Engineer: How does a binder cover a greasy helical surface when lysines and acidic residues run along its edges? That is the problem at this site on a bacterial polyhydroxyalkanoate synthesis regulator.

The target sequence is: MLDLLKKTVLIGIGIASMTKDKIEELAKKIAEESKLSEEEGKKLVEDLLRQSDEARKHLESQVEKLVKNVLEKLDIPSREDLQKLENRIKKLENLNQGQGEQNNDS

The starting minibinder, 90 residues long, is: SMTKEEFIAAIEQGNDALDELEGAINDVEASGNPAEEDKALNKSSAQIMAFAAWYYVEEHEESPLKDDEELSRRLEAAKNRALRLLKRTL

Here is the predicted structure of the unmutated complex.
Amino acid sequence: MLDLLKKTVLIGIGIASMTKDKIEELAKKIAEESKLSEEEGKKLVEDLLRQSDEARKHLESQVEKLVKNVLEKLDIPSREDLQKLENRIKKLENLNQGQGEQNNDS
Amino acid sequence: SMTKEEFIAAIEQGNDALDELEGAINDVEASGNPAEEDKALNKSSAQIMAFAAWYYVEEHEESPLKDDEELSRRLEAAKNRALRLLKRTL
């Protein structure tokens, strides 16, 4: 069962990039070849569209995670990292101004 | 367009997945009280595999490799198998 899920996800990633029109077209062909009733065919279209949307959202999440991991390995600051650094710089500028204007680095 | 190696990889990946699906369908059919989650997974998997199999048939027909009879035969066989398995999940 776990192996089925893994293999289904791998194949389903390809569906994530397809348009709604392509999914509907192929789903109709599948329904016709399989001689599905009208209700079964409508359900097939609905199920495939839902599965495509779920796969796309999952893929987007995995891409965001991958990008974050790559940026961390390359030591490239994220937007959040830069904001944190900016805040720390502001704190240091305030301390220097409060402790002694003779440095006047800010 | 896909290369011949990419089509072969898709066929092999697809056949491996269809083997797993067939086994899972067999298990549900042999069960006296199959879990609803297992039946739902088999149906979703069959739908995805049938869609992918048909997609690759069309990719091949639109490709420079459309006259490659070995690819055509293997892709069509995978599609027909996927459709048979889908029917068993309905």
């Amino acid at each position: 069962m776990l192996d089925l899920l893994k293999k289904t996800v791998l194949i389903g990633i390809g569906i994530a990039s397809m348009t709604k029109d392509k999914i509907e077209e192929l789903a109709k062909k599948i329904a016709e070849e399989s001689k599905l009733s009208e209700e079964e065919g409508k359900k097939l279209v609905e199920d495939l569209l839902r599965q495509s949307d779920e796969a796309r959202k999952h893929l987007e999440s995995q891409v965001e995670k991958l990008v974050k991991n790559v940026l961390e390995k390359l030591d490239i600051p994220s937007r959040e990292d830069l904001q944190k650094l900016e805040n720390r710089i502001k704190k240091l500028e305030n301390l220097n101004q409060g402790q002694g204007e003779q440095n006047n680095d800010s | 367009s896909m290369t011949k190696e990419e089509f072969i990889a898709a066929i092999e990946q697809g056949n491996d997945a269809l083997d797993e699906l067939e086994g899972a369908i067999n298990d549900v059919e042999a069960s006296g009280n199959p879990a609803e989650e297992d039946k739902a997974l088999n149906k979703s998997s069959a739908q995805i595999m049938a869609f992918a199999a048909w997609y690759y048939v069309e990719e091949h027909e639109e490709s420079p490799l459309k006259d490659d009879e070995e690819l055509s035969r293997r892709l069509e066989a995978a599609k027909n198998r996927a459709l048979r398995l889908l029917k068993r999940t309905l």

Analyst: None of these binders has been made or tested, so every structure and binding effect is a prediction. Each candidate carries mutations in the binder and is compared with the baseline, the best design up to that point.

Engineer: Glu58, in the binder's second helix, forms salt bridges with target Lys22 and Lys29, touches Leu26 and sits near the like-charged Glu25. What does Glu58Tyr do to affinity?

Analyst: It sharply reduces predicted affinity, and no reliable bound arrangement emerges. A neutral ring cannot replace two salt bridges, which probably matter more than relief from the target's Glu25.

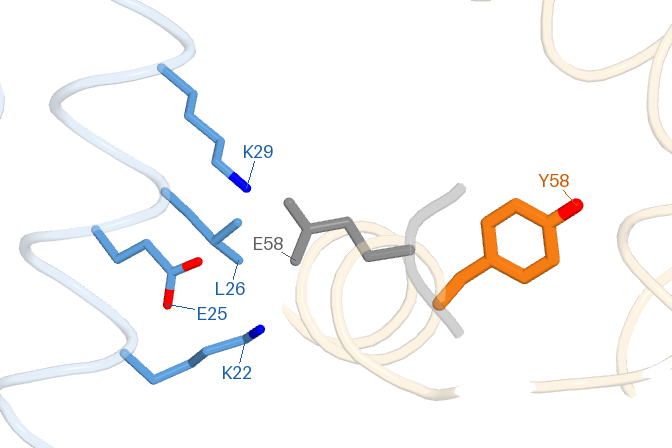
Glu58Tyr is overlaid on the earlier pose near target Lys22, Glu25, Leu26 and Lys29, with the old side chain gray, the new one orange and target residues blue. In every panel, a dashed line is a polar contact in that particular model; the text counts only contacts that most of the models share.

Engineer: In the same helix, Asp38 touches target Met1, while Ser45 rests against target Leu4 and Thr8, hydrogen bonding to the threonine. Which way do Asp38Leu and Ser45Leu together shift affinity?

Analyst: Far downward, by prediction, with the binder's placement uncertain. Losing the hydrogen bond or crowding the interface could be responsible, but this pair cannot separate the two mutations.

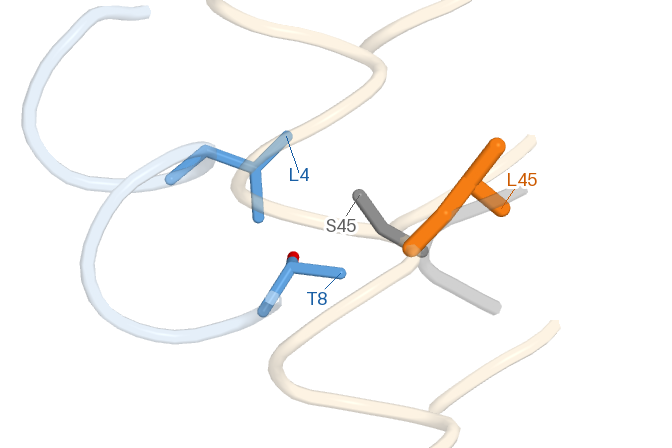
Ser45Leu is overlaid on the earlier pose beside target Leu4 and Thr8.

Engineer: Binder Ala17, in the first helix, touches target Lys7, and binder Leu41, in the second, meets target Met1 and Leu4. Where does affinity move with Ala17Gly and Leu41Ile?

Analyst: Predicted affinity moves down, and the new contacts are unclear. Glycine may loosen its helix, and isoleucine, which branches closer to the backbone, may fit less well. Either could contribute.

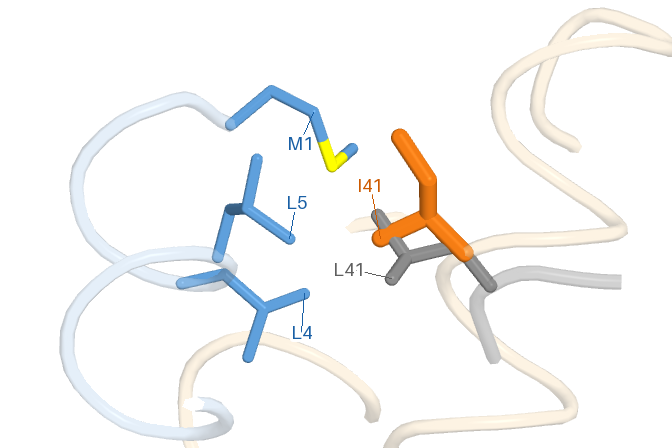
Leu41Ile is shown with target Met1, Leu4 and Leu5.

Engineer: Glu20, in the binder's first helix, lies against target Asp3, Leu4 and Lys7, putting two acids close together. Would Glu20Tyr outcompete the baseline?

Analyst: No, it is expected to lose heavily. There is no dependable pose to inspect, but the ring may be too bulky, or the acid may be useful near the target's Lys7 despite the repulsion.

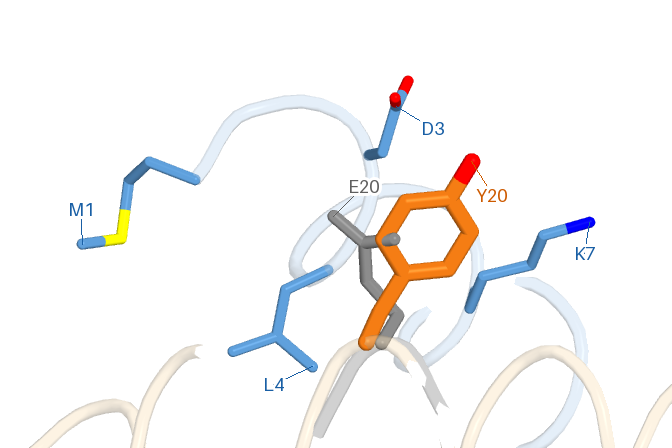
Glu20Tyr is shown with target Met1, Asp3, Leu4 and Lys7.

Engineer: Earlier in that helix, Gln13 leans on target Ile11. Is the Gln13Glu candidate a weaker or stronger partner?

Analyst: Weaker, the prediction suggests, with no settled binding position. The shape hardly changes, so the likely cost is placing a charge against a hydrophobic side chain.

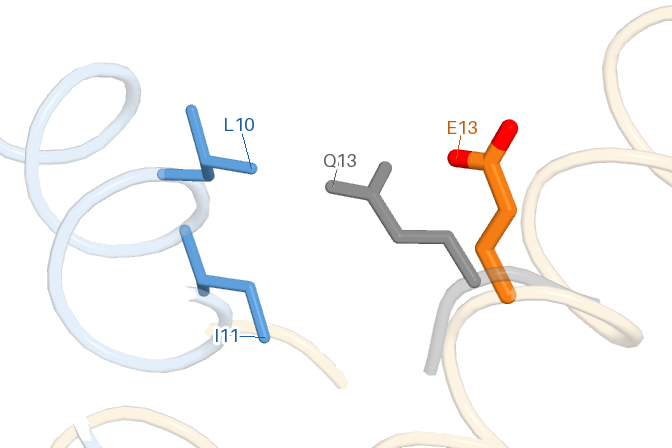
Gln13Glu is shown with target Leu10 and Ile11.

Engineer: Gln47, in the binder's second helix, touches target Leu44 and hydrogen bonds to target Asp47 and Gln51. What does Gln47His do to binding?

Analyst: It greatly weakens predicted binding and leaves the complex poorly defined. Glutamine's flexible amide can both donate and accept hydrogen bonds, and a rigid ring probably cannot reach the same partners.

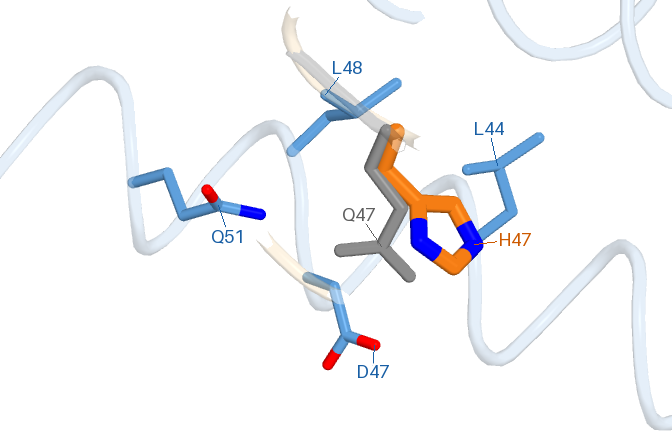
Gln47His is overlaid on the earlier pose near target Leu44, Asp47, Leu48 and Gln51.

Engineer: Also in the second helix, Met49 grazes target Leu4, Thr8 and Ile11, while Trp54 covers target Leu26, Lys29, Ile30 and Glu33. What do Met49Ile and Trp54Glu do to affinity?

Analyst: They raise predicted affinity greatly, and this candidate becomes the baseline. Ile49 only brushes target Thr8 and Ile11. Glu54 still meets target Leu26, Lys29 and Ile30, though it lies near the like-charged Glu33. Elsewhere, binder Lys79 gains a salt bridge to that Glu33 and binder Ala24 reaches target Met1, while binder Leu41 and Ile48 lose target Leu4 and Ile15, respectively. An acid may suit the lysine-bearing edge better than a bulky ring, but neither mutation can take the credit alone.

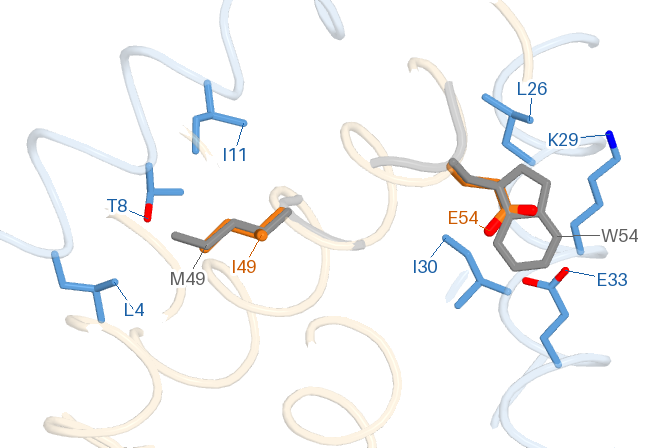
Trp54Glu and Met49Ile are shown with target Leu4, Thr8, Ile11, Leu26, Lys29, Ile30 and Glu33.

Engineer: Ser44, in the binder's second helix, scarcely reaches target Gln51. Which way does Ser44Tyr shift affinity?

Analyst: Steeply downward, as modelled, with no trustworthy pose. A light contact need not mean spare room, and tyrosine may simply not fit.

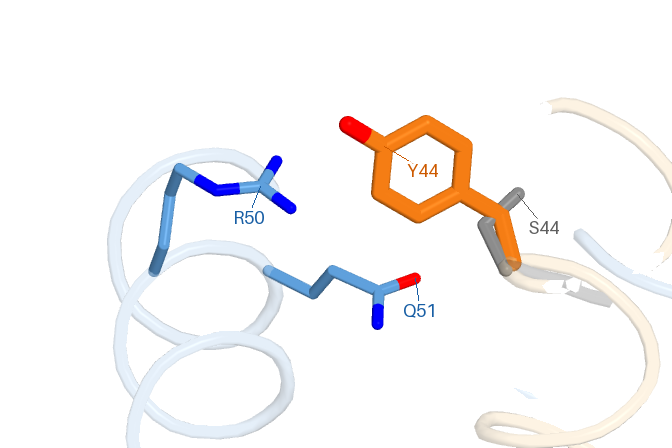
Ser44Tyr is overlaid on the earlier pose beside target Arg50 and Gln51.

Engineer: Binder Ser45 still touches target Leu4 and hydrogen bonds to Thr8. Where does affinity move with Ser45Leu alone?

Analyst: Predicted affinity moves far down, and the placement is unresolved. On this baseline the mutation is harmful without Asp38Leu, probably because it removes the hydroxyl and adds bulk at a close approach.

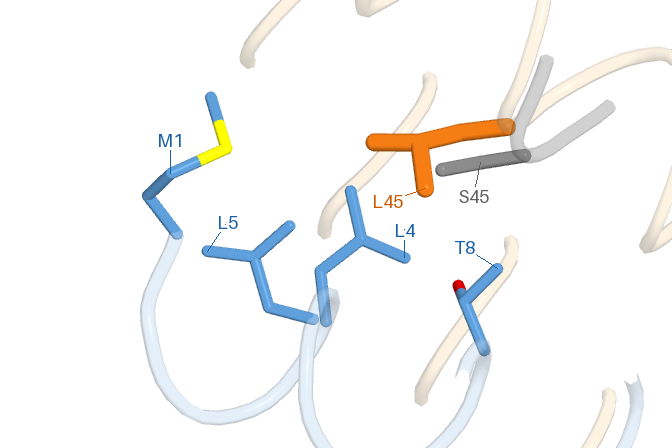
Ser45Leu is shown with target Met1, Leu4, Leu5 and Thr8.

Engineer: Binder Ala24, in the first helix, touches target Met1, and binder Tyr55, in the second, lies on target Met18 and Leu26. Would Ala24Leu with Tyr55Ile outcompete the baseline?

Analyst: No, it is predicted to lose badly, without a convincing bound arrangement. Isoleucine may fall short of the surface tyrosine covers, though the added leucine could equally be responsible.

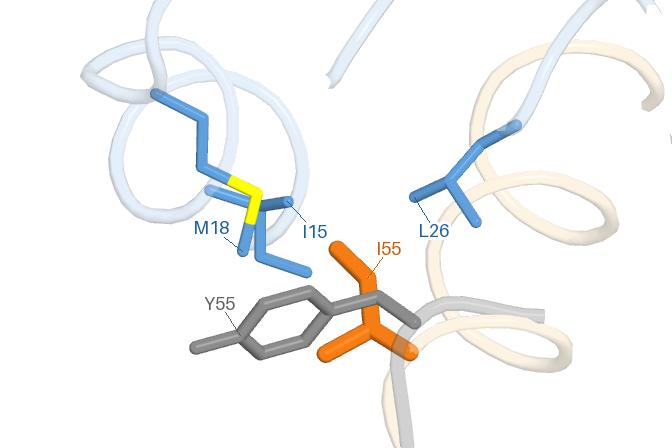
Tyr55Ile is shown with target Ile15, Met18 and Leu26.

Engineer: Is Ala24Leu alone, changing just that neighbor of target Met1, a weaker or stronger partner?

Analyst: Much weaker, by prediction. Leu24 finds no steady contact, binder Gln13 loses target Ile11, and binder Asp16 loses its packing and salt bridge with target Lys7. The bulk may displace the first helix. The preceding pair therefore says little about Tyr55Ile itself.

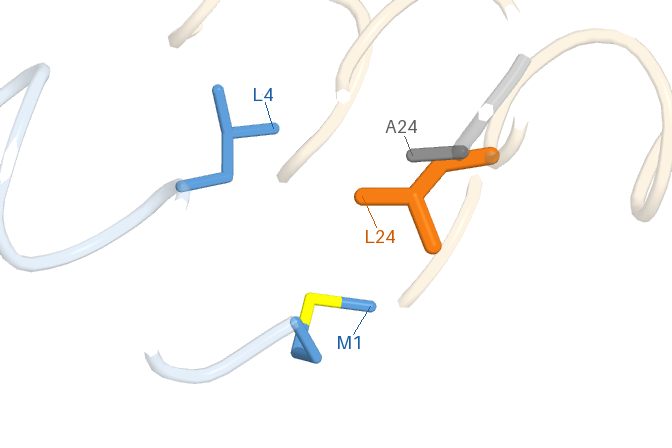
Ala24Leu is shown with target Met1 and Leu4.

Engineer: Phe51, in the binder's second helix, sits among target Ile15, Met18, Ile23, Leu26 and Leu48. What does Phe51Leu do to binding?

Analyst: It strengthens predicted binding and joins Met49Ile and Trp54Glu in the baseline. Leucine keeps the same hydrophobic partners, while binder Ser44 gains a hydrogen bond to target Gln51 and binder Ala52 meets target Ile15. The smaller side chain plausibly lets the helix settle closer.

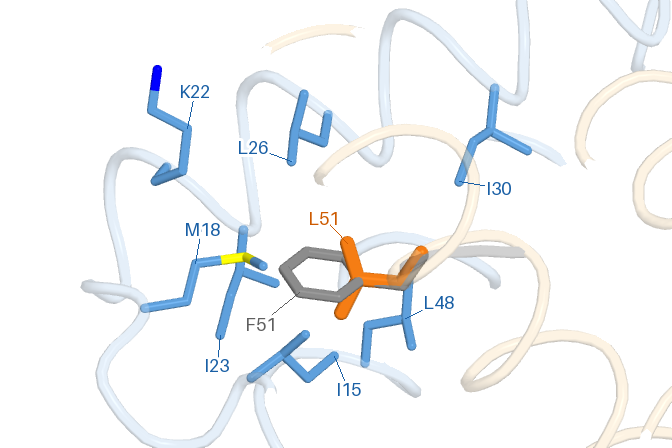
Phe51Leu is shown with target Ile15, Met18, Lys22, Ile23, Leu26, Ile30 and Leu48.

Engineer: With leucine now in that hydrophobic pocket, what does Leu51Tyr do to affinity?

Analyst: It cuts predicted affinity severely, leaving no reliable pose. Tyrosine restores the aromatic bulk and adds a hydroxyl that is probably costly to bury, consistent with leucine outranking both rings.

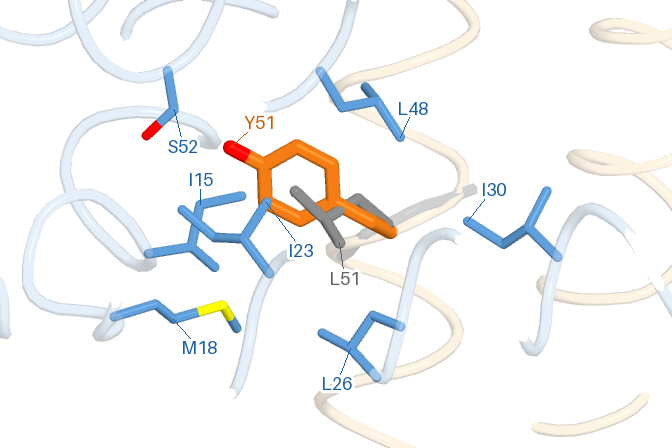
Leu51Tyr is shown with target Ile15, Met18, Ile23, Leu26, Ile30, Leu48 and Ser52.

Engineer: Binder Gln47 touches target Leu44 and Leu48 and still hydrogen bonds to Asp47 and Gln51. Binder Ile49 skims target Thr8 and Ile11. Which way do Gln47Thr and Ile49Trp shift affinity?

Analyst: A large drop is expected, and the new contacts cannot be assigned. Threonine may be too short for those hydrogen bonds, tryptophan may crowd the interface, or both.

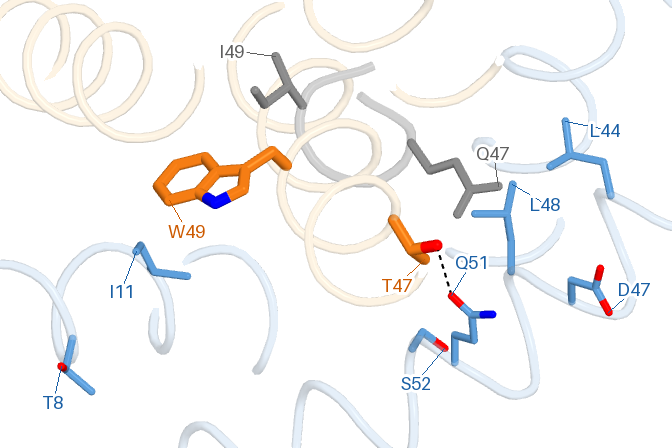
Gln47Thr and Ile49Trp are shown with target Thr8, Ile11, Leu44, Asp47, Leu48, Gln51 and Ser52.

Engineer: Binder Ser44 now hydrogen bonds to target Gln51. Where does affinity move with Ser44Val?

Analyst: Far downward in the prediction, with an uncertain pose. Valine's side chain cannot make that bond. Taken with tyrosine's result, this suggests a position that needs to be both small and polar.

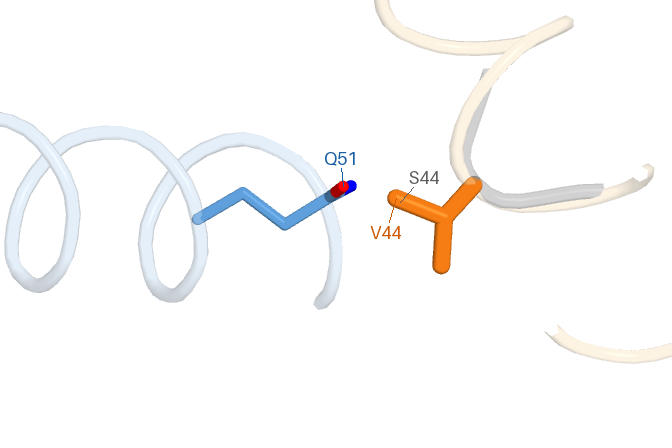
Ser44Val is overlaid on the earlier pose beside target Gln51.

Engineer: Lys87, in the binder's third helix, hydrogen bonds to the backbone of target Ser34 and Lys35, while binder Gln47 links target Asp47 and Gln51. Would Gln47Met with Lys87Tyr outcompete the baseline?

Analyst: No, it is predicted to fall far behind, with no clear docking position. Methionine has glutamine's reach without its amide, and tyrosine lacks lysine's flexible, charged tip. Either polar attachment could be the important loss.

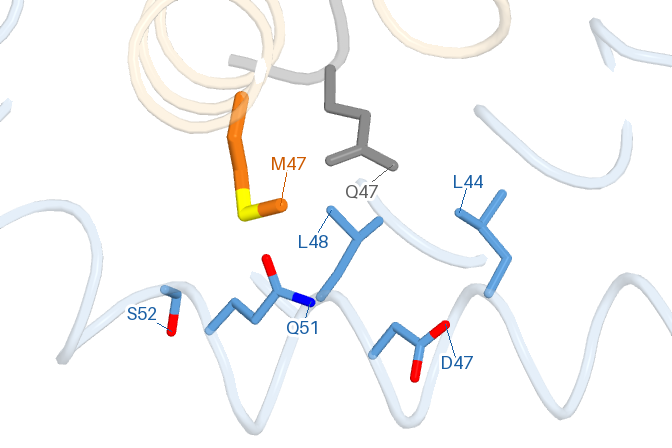
Gln47Met is shown with target Leu44, Asp47, Leu48, Gln51 and Ser52.

Engineer: Binder Leu83, also in the third helix, rests on target Ile30 and Glu33. Is Leu83Trp a weaker or stronger partner?

Analyst: Far weaker, as computed, and its placement is doubtful. Tryptophan probably needs more room than the target helix leaves.

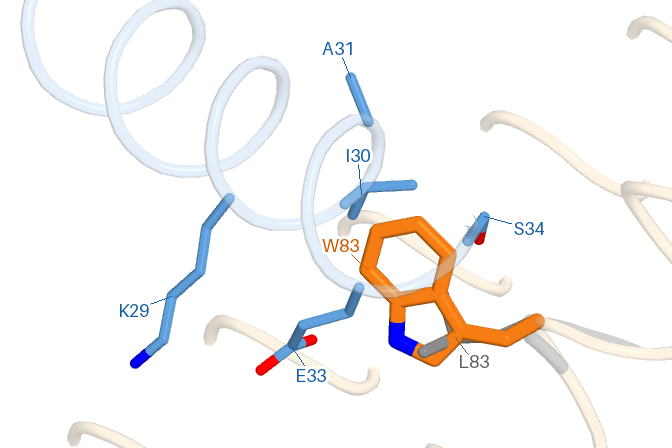
Leu83Trp is overlaid on the earlier pose near target Lys29, Ile30, Ala31, Glu33 and Ser34.

Engineer: Binder Ala17 now only grazes target Leu4, Lys7 and Ile11, and Leu86, in the binder's third helix, brushes target Ile30. What do Ala17Val and Leu86Tyr do to binding?

Analyst: They greatly weaken predicted binding. Tyr86 reaches target Ile30, Leu36 and Leu44, but Val17 has no steady partner. Binder Gln13 and Asp16 lose their packing on target Ile11 and Lys7, respectively. That lysine now meets binder Ala24 and forms a salt bridge with binder Asp27, which also touches target Leu4. The first helix seems to slip along the target, though either mutation could cause that.

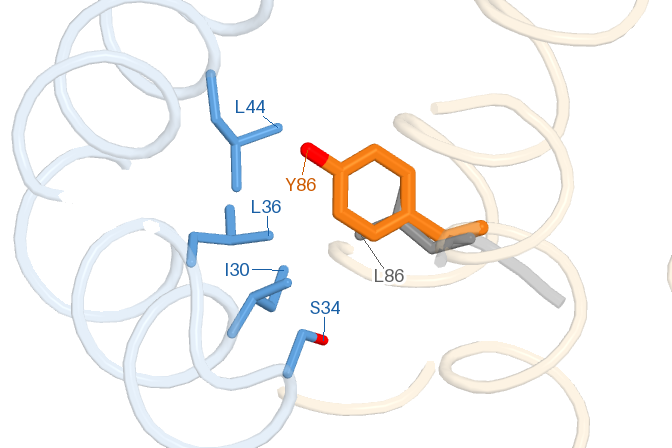
Leu86Tyr is shown with target Ile30, Ser34, Leu36 and Leu44.

Engineer: Binder Leu41 lightly contacts target Met1 and Leu5, and binder Leu83 lies on target Ile30 and Glu33. What do Leu41Tyr and Leu83Val do to affinity?

Analyst: They reduce predicted affinity sharply. Tyr41 meets target Leu4 and Leu5 and hydrogen bonds to the latter's backbone, while Val83 trades target Ile30 for Ser34. Binder Ala50 and Lys79 gain packing on target Ile30 and Glu33, respectively. These contacts do not explain the loss.

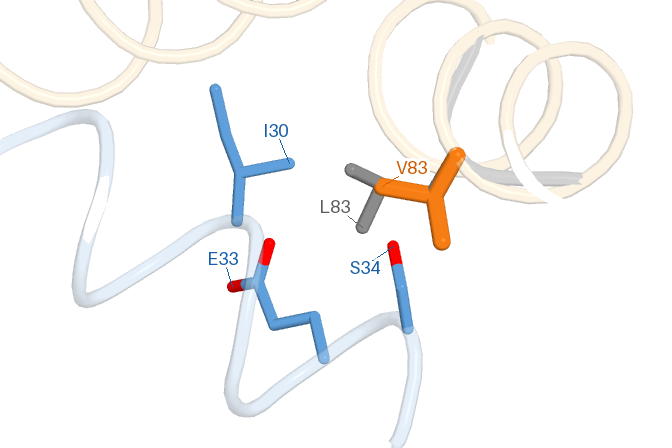
Leu83Val is shown with target Ile30, Glu33 and Ser34.

Engineer: Which design ranks best overall?

Analyst: The one carrying Met49Ile, Phe51Leu and Trp54Glu. It is predicted to bind far better than the start, with a confidently modelled interface.

Its sequence is: SMTKEEFIAAIEQGNDALDELEGAINDVEASGNPAEEDKALNKSSAQIIALAAEYYVEEHEESPLKDDEELSRRLEAAKNRALRLLKRTL

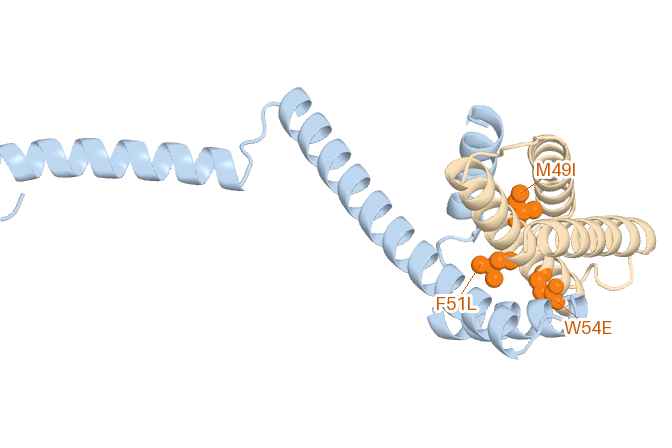
The whole final complex shows the target in pale blue and the binder in pale orange, with side chains that differ from the start as orange spheres.

Engineer: What does this target want from a binder?

Analyst: The predictions favor a closely seated second helix, with leucine preferred to an aromatic ring at binder position 51 and Ala52, Tyr55 and Tyr56 gathered around target Ile15. Beside that core they favor precise polar contacts: serines at binder positions 44 and 45 for target Gln51 and Thr8, and glutamine at 47 for target Asp47 and Gln51.

Along the edges they favor complementary charges. In the final model, binder Asp16 and Glu20 pair with target Lys7, binder Glu58 with target Lys22, and binder Lys79 with target Glu33. Binder Glu54 pairs with target Lys29, although its benefit is seen only alongside Ile49. The third helix adds a medium-sized hydrophobe, Leu83, and backbone hydrogen bonds from Lys87.

The predictions argue against an acid at binder position 13, against trading polar contacts for greasy ones, and against extra bulk at positions 24, 44, 45 and 83. Even a side chain that hardly reaches this target may have little room to grow.